A nanobody against 2,3,4,5-tetrahydropyridine-2,6-dicarboxylate N-acetyltransferase

A loop leucine, set in a run of largely polar and charged residues, marks this site on the target, 2,3,4,5-tetrahydropyridine-2,6-dicarboxylate N-acetyltransferase. On one side lies a helix bearing glutamate and arginine, and on the other lie strands presenting isoleucine and methionine. All structures and binding outcomes here are computed rather than measured, and they may be mistaken.

Target sequence: MKTPEIAESVFVAPDAVILGDVHIGEDCSIWFHTVIRAEDASVRIGEGTNIQDNSVVHVDKGHPVTIGNQVTVGHGAIIHGCRIGDNTLIGMGAILLNGAVIGKNCIIGAGALVTQNTIVPDNSMVIGSPASVKRQVLEREVESNCRNAEIYIKEGKDYADFFRKKQ

Starting nanobody: EVQLLESGGGEVQPGGSLRLSCAASGFPIEDYVMSWYRQAPGKQREWVSHIEDSGSIKYAESVKGRFTISRDNAKNTLYLQMSSLRAEDTAVYYCARLDDEYYSDDYVWGQGTLVTVKP

Predicted starting complex, target first:
């Protein structure tokens, strides 16, 4: 099984589980009880991305996961075999299925179910189970996504320092 | 009491123009995200355009370049100038105020105005 490649600046919570062909770029944060498993395909996570508590990132053969830069993955989300563009917010408890492609600057509503092979254009507000595009995101929503990611970059660094000092 | 009243719908030939109005009462229009939606027979209600309280404007790809959203804060009225109209633009058009920015579809709706583009 391939060993994950995790950038030095990344905060990884002590009880997070990261296994397999995983690459995590600079300034990301992986929070408590998160599971990332890449046994049969790769997981690639960009820079400044936060994967919040109790989230699952998993793959299937032929269905890798790519997550871009400054993405927020809300508490308890399930990211399964799909692609997510930069500065997108995945609401808490959302489920993204194999082959979904989510654009940049999107908001996937809390508890949304994005079904297999769904294509979500850039700047989309997506709600429901099964999910559909309801409108374009507001300019202030794109800015809010950016601020959320920046907050988690700072918090991740603070938590990484805290746990390093407790060696 | 919060109300939205659309007007300006009617029949028009392809390539024609119409201007829709939405008179708002009970709240200042400039403080809210205001939207136009439309619903063709047998179809789901579809987002057309919005204007944010900041003045930022967005359009659905199907209407970009043909429709213009605007507002007159002094008259408390939202507008949709429609040009180069096509048969597929036939729908009931609704004015809407977004009440919830927490990723829900919570809106105050007008009663709608019918636009018919006849061949």

Numbering is sequential along each chain and follows no antibody scheme. In the starting design, binder Val33, His50 and Glu52 surround target Leu138, while framework Trp47 rests against target Arg135 and Gln136. Binder Asp53 and Glu101 form salt bridges with target Arg140, and Tyr103 in the binder's CDR3 loop covers target Ile107 and Met125. Each trial modifies the current lead, meaning the best design so far.

Trial 1. The predicted outcome for His50Asp, Tyr59Ser, Ser104Trp and Asp105Tyr, with the starting design as the point of comparison, is a large loss. Beforehand, binder His50 lies against target Leu138, and binder Asp105 against target Ile127. The variant has no reliable pose, so any cause is conjecture: a carboxylate may suit the leucine poorly, or the new rings may crowd CDR3.

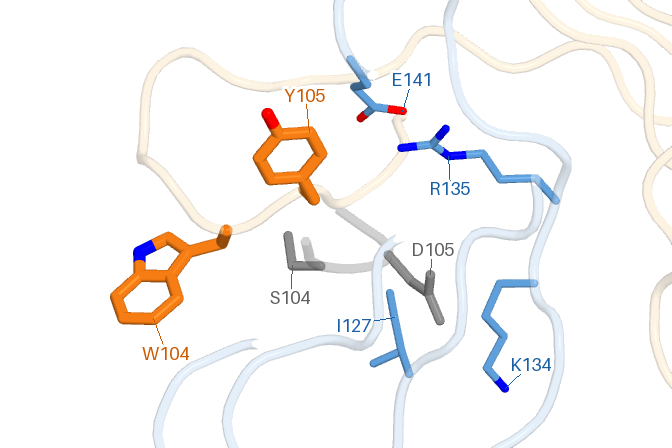
Asp105Tyr and Ser104Trp are overlaid on the earlier pose, with old side chains gray, new ones orange, and target Ile127, Lys134, Arg135 and Glu141 blue. Throughout, dashed lines are the polar contacts of just the one model drawn; the discussion ignores those that don't recur across predictions.

Trial 2. His50Trp, Glu52Leu, Lys58Leu and Tyr103Val versus the current lead: much weaker, by prediction. Binder Glu52 in the lead hydrogen-bonds to the backbone of target Glu139, which a leucine side chain cannot do, and valine lacks tyrosine's reach toward target Ile107 and Met125. Either could matter, but the variant cannot be placed with confidence.

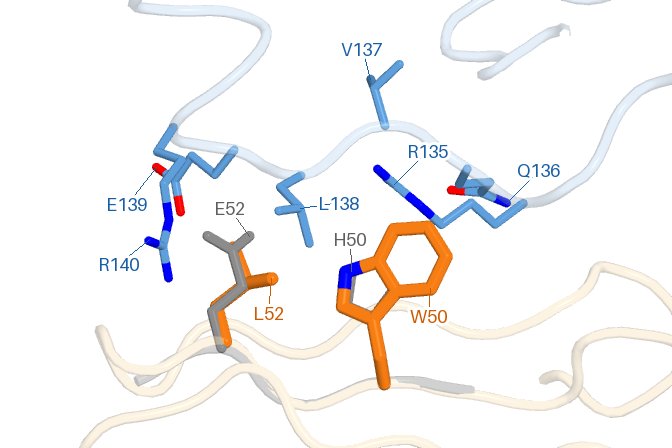
His50Trp and Glu52Leu are overlaid on the earlier pose beside target Arg135 through Arg140.

Trial 3. Set the Lys58Ala, Asp100Ser and Tyr103His variant against the current lead, and the variant is expected to bind tighter. In CDR2, Ala58 settles against target Gln136, which the long lysine only grazes. Binder His50 also gains contact with that glutamine, while binder Tyr59 loses its backbone hydrogen bond to it. His103 merely brushes target Leu89, Ile107 and Glu141, and binder position 100 has no steady contact before or after. A closer fit around the glutamine may explain the gain, though no replacement is isolated. All three are carried forward.

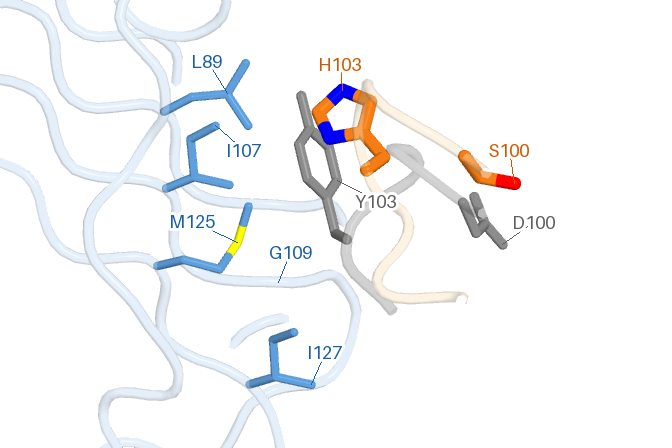
Tyr103His and Asp100Ser are shown with target Leu89, Ile107, Met125 and Ile127.

Trial 4. The Asp53Tyr and Tyr59Glu variant is weighed against the current lead, and its predicted binding is much worse. Binder Tyr53 still lies against target Arg140 but cannot form the aspartate's salt bridge, and binder Glu59 loses a faint contact with target Gln136. A new hydrogen bond from binder Ser54 to target Glu139 does not compensate, suggesting that the arginine prefers a charged partner.

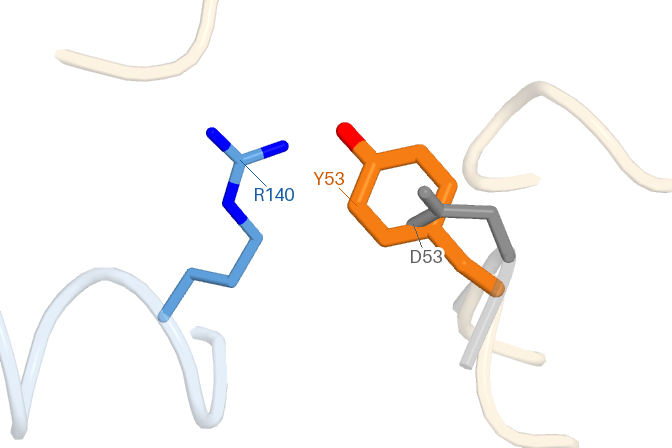
Asp53Tyr is shown with target Arg140.

Trial 5. For Val33Gly, Ser54Lys, Tyr102Gln and Asp105Ile, the computed outcome relative to the current lead is a heavy loss. Glycine removes the CDR1 side chain that meets target Leu138, and isoleucine cannot keep the salt bridge that binder Asp105 now makes with target Arg135. With no dependable pose, these remain possibilities.

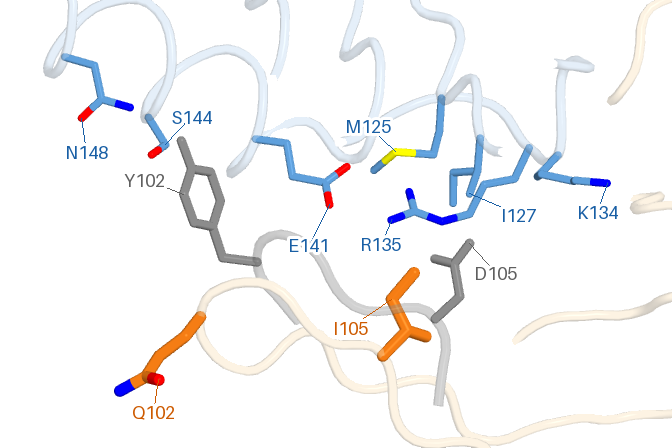
Asp105Ile and Tyr102Gln are overlaid on the earlier pose near target Ile127, Arg135, Glu141 and Ser144.

Trial 6. Glu52Phe and Ser56Lys versus the current lead: far weaker predicted binding. Both original CDR2 residues hydrogen-bond to target Glu139. Removing a like charge and adding a lysine beside that glutamate looks attractive, yet no convincing pose emerges. Well-placed hydrogen bonds may count for more here than net charge.

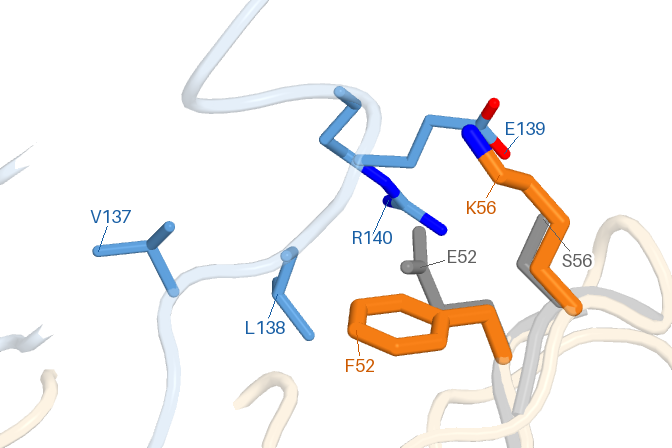
Glu52Phe and Ser56Lys are overlaid on the earlier pose beside target Val137 through Arg140.

Trial 7. Compared with the current lead, the Asp53Gly and Tyr107Gly variant is expected to bind much more weakly. The aspartate that pairs with target Arg140 is again removed, along with binder Tyr107, which only skims target Arg135. Glycines may also loosen the loops, although the variant's placement is too uncertain to tell.

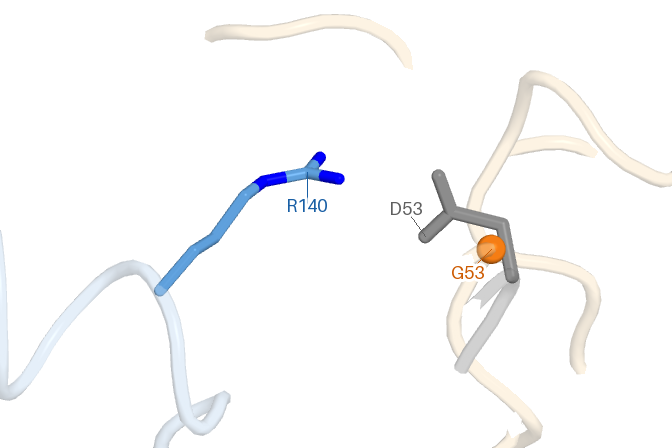
Asp53Gly is shown with target Arg140.

Trial 8. The Leu98Phe and Asp105Leu variant is assessed against the current lead, and its modelled binding is much worse. Binder Phe98 presses on target Arg135 and Leu138, where the original leucine only grazes the latter. Binder Leu105 gives up the salt bridge to target Arg135 and scarcely reaches target Ile127. The larger ring may keep CDR3 from seating, leaving the lost ion pair uncompensated.

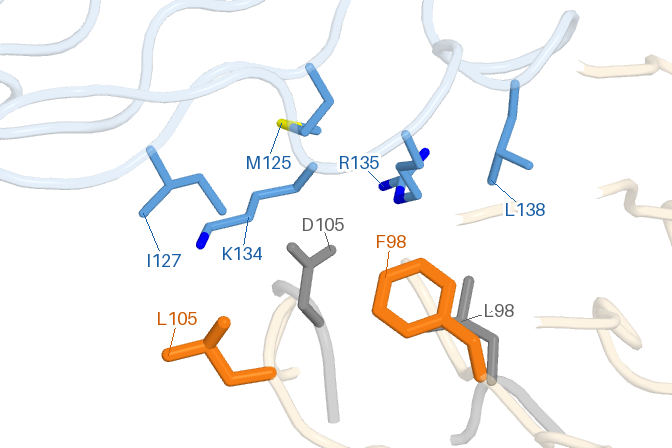
Leu98Phe and Asp105Leu are shown with target Ile127, Arg135 and Leu138.

Trial 9. The predicted outcome for Asp105Leu and Asp106Asn, taking the current lead as reference, is a gain. This time binder Leu105 nestles among target Met125, Ile127, Lys134 and Arg135, trading a salt bridge for packing. Lysine and arginine have long hydrocarbon stems, so this patch can suit a leucine despite its charges. The backbone of binder Ser104 gains a hydrogen bond to target Arg135, and binder His103 closes on target Glu141. Binder position 106 makes no steady contact in either form. The contrast with trial 8 points to Phe98 as the obstacle there, though Asp106Asn may help indirectly. Both replacements are kept.

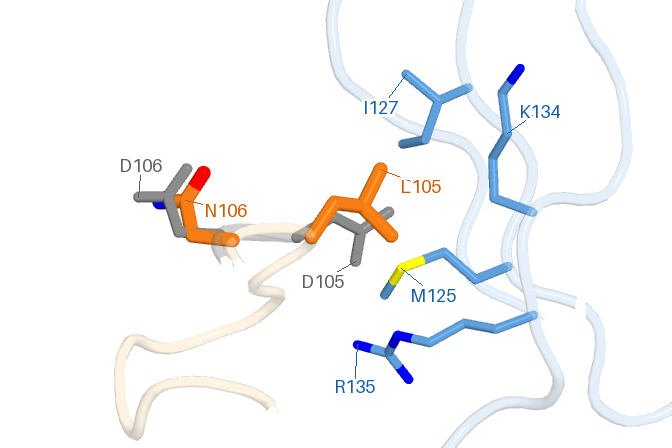
Asp105Leu and Asp106Asn are shown with target Met125, Ile127, Lys134 and Arg135.

Trial 10. Ala58Met, Leu98Thr and His103Leu versus the current lead: much weaker, as computed. Methionine adds bulk where alanine fits against target Gln136, and leucine replaces a ring that now rests on target Ile107, Met125 and Glu141. Threonine brings polarity near target Leu138. No trustworthy pose is available to distinguish these effects.

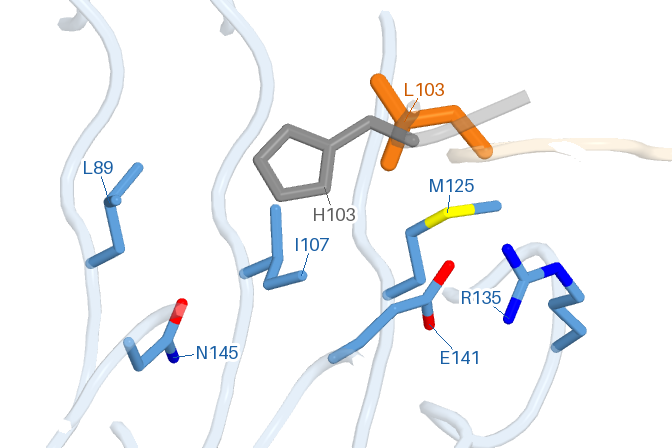
His103Leu is shown with target Leu89, Ile107, Met125 and Glu141.

Trial 11. Set the Glu101Gly, His103Gly, Leu105Asp and Asn106Ser variant against the current lead, and it is predicted to bind far more weakly. Binder Asp105 recovers its salt bridge with target Arg135, but the packing of binder Leu105, His103 and Tyr102 disappears, as does the Ser104 backbone bond. Binder positions 101 and 106 lack steady contacts before and after. The ion pair appears a poor substitute for a seated loop.

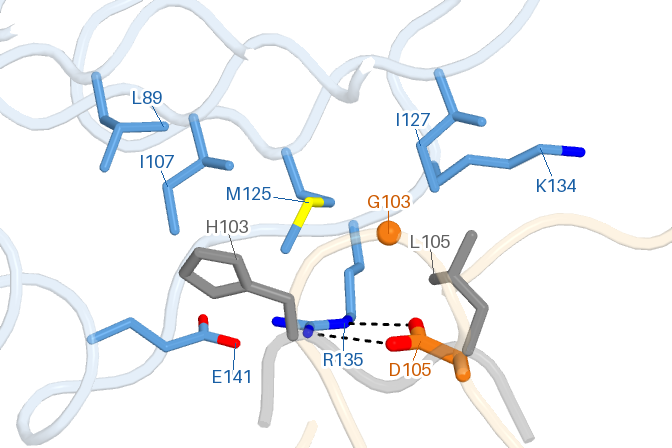
Leu105Asp and His103Gly are shown with target Ile107, Met125, Ile127 and Arg135.

Trial 12. The Glu52Lys and Tyr102Leu variant is compared with the current lead, and its predicted binding is far worse. In the lead, binder Glu52 touches target Leu138 and bonds to the backbone of target Glu139, while binder Tyr102 lies on target Ser144. Lysine cannot accept a hydrogen bond from a backbone amide, a plausible cause that the variant's uncertain pose leaves unconfirmed.

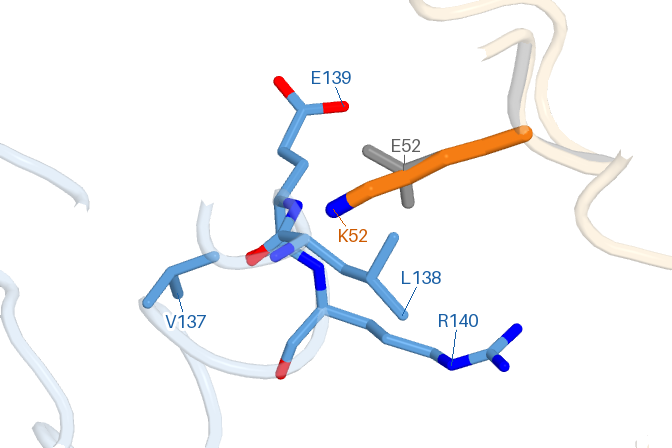
Glu52Lys is overlaid on the earlier pose beside target Val137 through Arg140.

Trial 13. For His103Phe and Leu105Glu, the modelled outcome relative to the current lead is a loss. Binder Glu105 pairs with target Arg135 but sits near the like charge of target Glu141, and binder Phe103 keeps none of the histidine's contacts. The binder's Ser104 backbone bond and Tyr102 packing also go, again suggesting that the loop's contacts depend on one another.

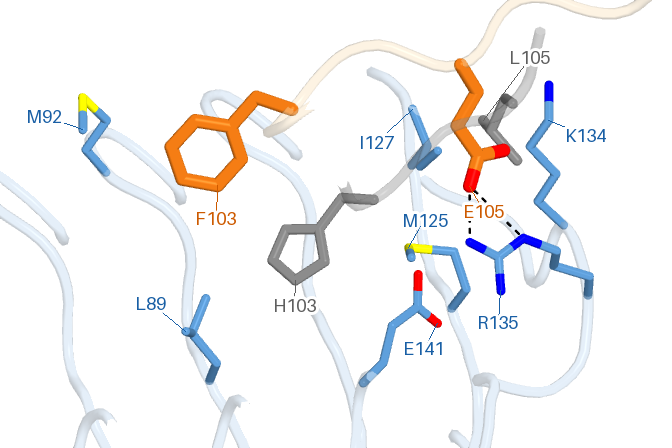
Leu105Glu and His103Phe are shown with target Met125, Ile127, Arg135 and Glu141.

Trial 14. His50Gln, Ser56Asn and Ser104Asp versus the current lead: much weaker in prediction. Binder Gln50 exchanges packing against target Gln136 and Leu138 for a hydrogen bond to the former's backbone, and binder Tyr37 gains one to the backbone of target Lys134. However, Asn56 only brushes target Glu139, Asp104 loses the backbone bond to target Arg135, and binder His103 and Leu105 each shed some packing. The new bonds seem not to repay the looser fit.

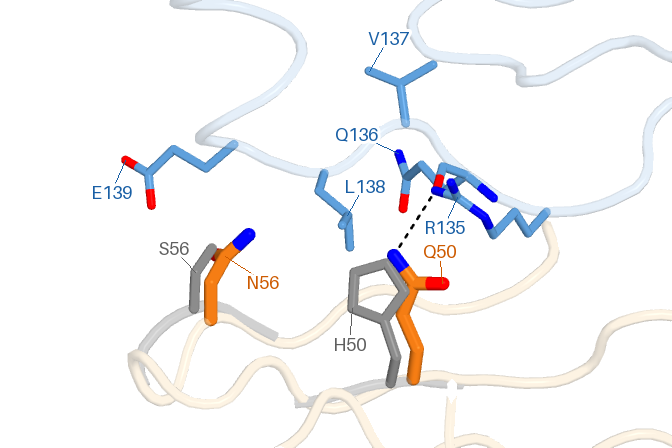
His50Gln and Ser56Asn are shown with target Arg135 through Glu139.

Trial 15. Next to the current lead, the Ser54Asn, His103Trp and Ser104Leu variant is expected to bind much more weakly. Binder Asn54 gains a hydrogen bond to target Glu139, and binder Trp103 spreads over target Leu89, Gly91, Ile107 and Gly109. Meanwhile Leu104 loses the backbone bond, Leu105 leaves target Met125, and Tyr102 leaves target Ser144. The indole may find its new surface at its neighbours' expense, though Ser104Leu could equally be responsible.

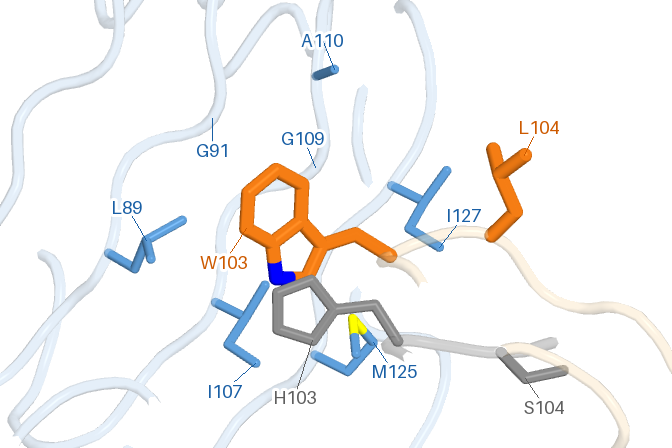
His103Trp and Ser104Leu are shown with target Leu89, Gly91, Ile107 and Gly109.

Trial 16. The Val33Glu, Ala58Asn and Leu98Glu variant is weighed against the current lead, and its computed binding is far worse. Carboxylates replace hydrocarbon side chains near target Leu138, and asparagine replaces the alanine beside target Gln136. Burying charge against a leucine is probably costly, but there is no credible pose to inspect.

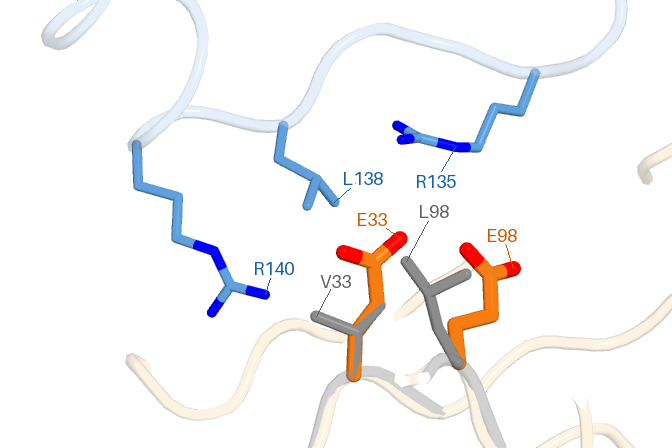
Val33Glu and Leu98Glu are overlaid on the earlier pose near target Arg135, Leu138 and Arg140.

Trial 17. The predicted outcome for Pro28Thr, Glu30Ser, Glu101Tyr and Tyr102Leu, against the current lead, is a gain. Binder Leu102 lies along target Arg140 and Glu141, whereas the tyrosine meets target Ser144 farther along the helix. The other replaced positions have no steady target contact before or after. Leucine may fit the stems of those charged residues, and shedding acidic groups may help near the target's glutamates, but the effects are not separated. Because Tyr102Leu is tolerated here, Glu52Lys becomes the likelier cause of the loss in trial 12. All four replacements are kept.

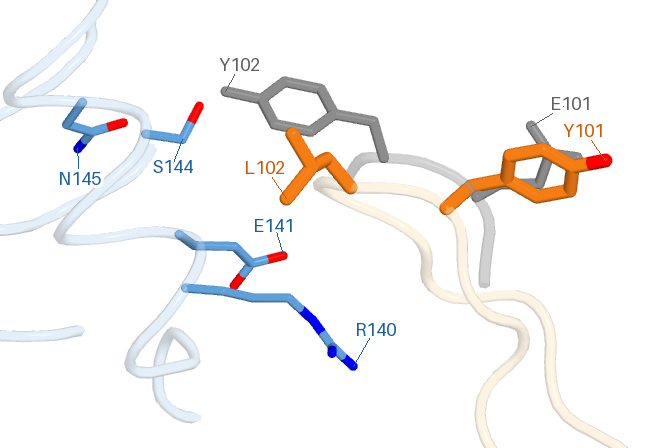
Tyr102Leu and Glu101Tyr are shown with target Arg140, Glu141, Ser144 and Asn145.

The best design combines the replacements of trials 3, 9 and 17. It is predicted to bind far better than the starting nanobody, and its interface is modelled with confidence.

Final nanobody: EVQLLESGGGEVQPGGSLRLSCAASGFTISDYVMSWYRQAPGKQREWVSHIEDSGSIAYAESVKGRFTISRDNAKNTLYLQMSSLRAEDTAVYYCARLDSYLHSLNYVWGQGTLVTVKP

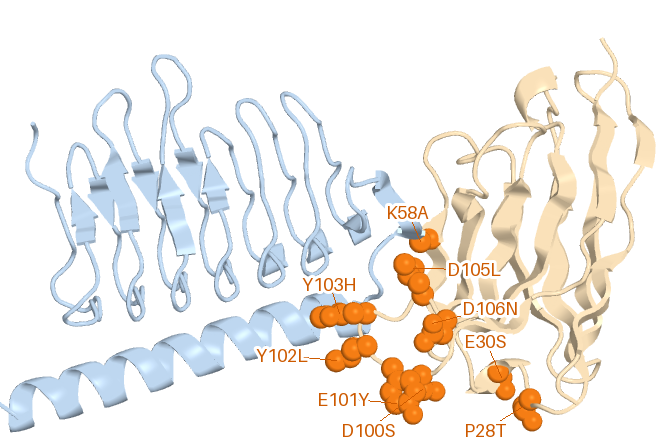
The whole final complex shows the target in pale blue and the binder in pale orange, with side chains that differ from the start as orange spheres.

The predictions favor an uncharged cradle for target Leu138 and Gln136, built from binder Val33, Trp47, His50 and a small Ala58, with Leu98 nearby. At the start of the helix they favor specific polar partners: binder Glu52 for the backbone of target Glu139, a compact Ser56 beside it, and Asp53 for target Arg140. In CDR3 they favor moderate side chains that pack together, with Leu102 on the helix, His103 between target Ile107 and Glu141, Ser104 offering its backbone to target Arg135, and Leu105 on the strand patch around target Met125 and Ile127.

Since every trial combines replacements, the cautions are inferences. The predictions disfavor new acidic groups around target Leu138, removal of binder Glu52 or Asp53, a return to an acid at binder position 105, and larger rings that gain local contact while unseating the rest of CDR3.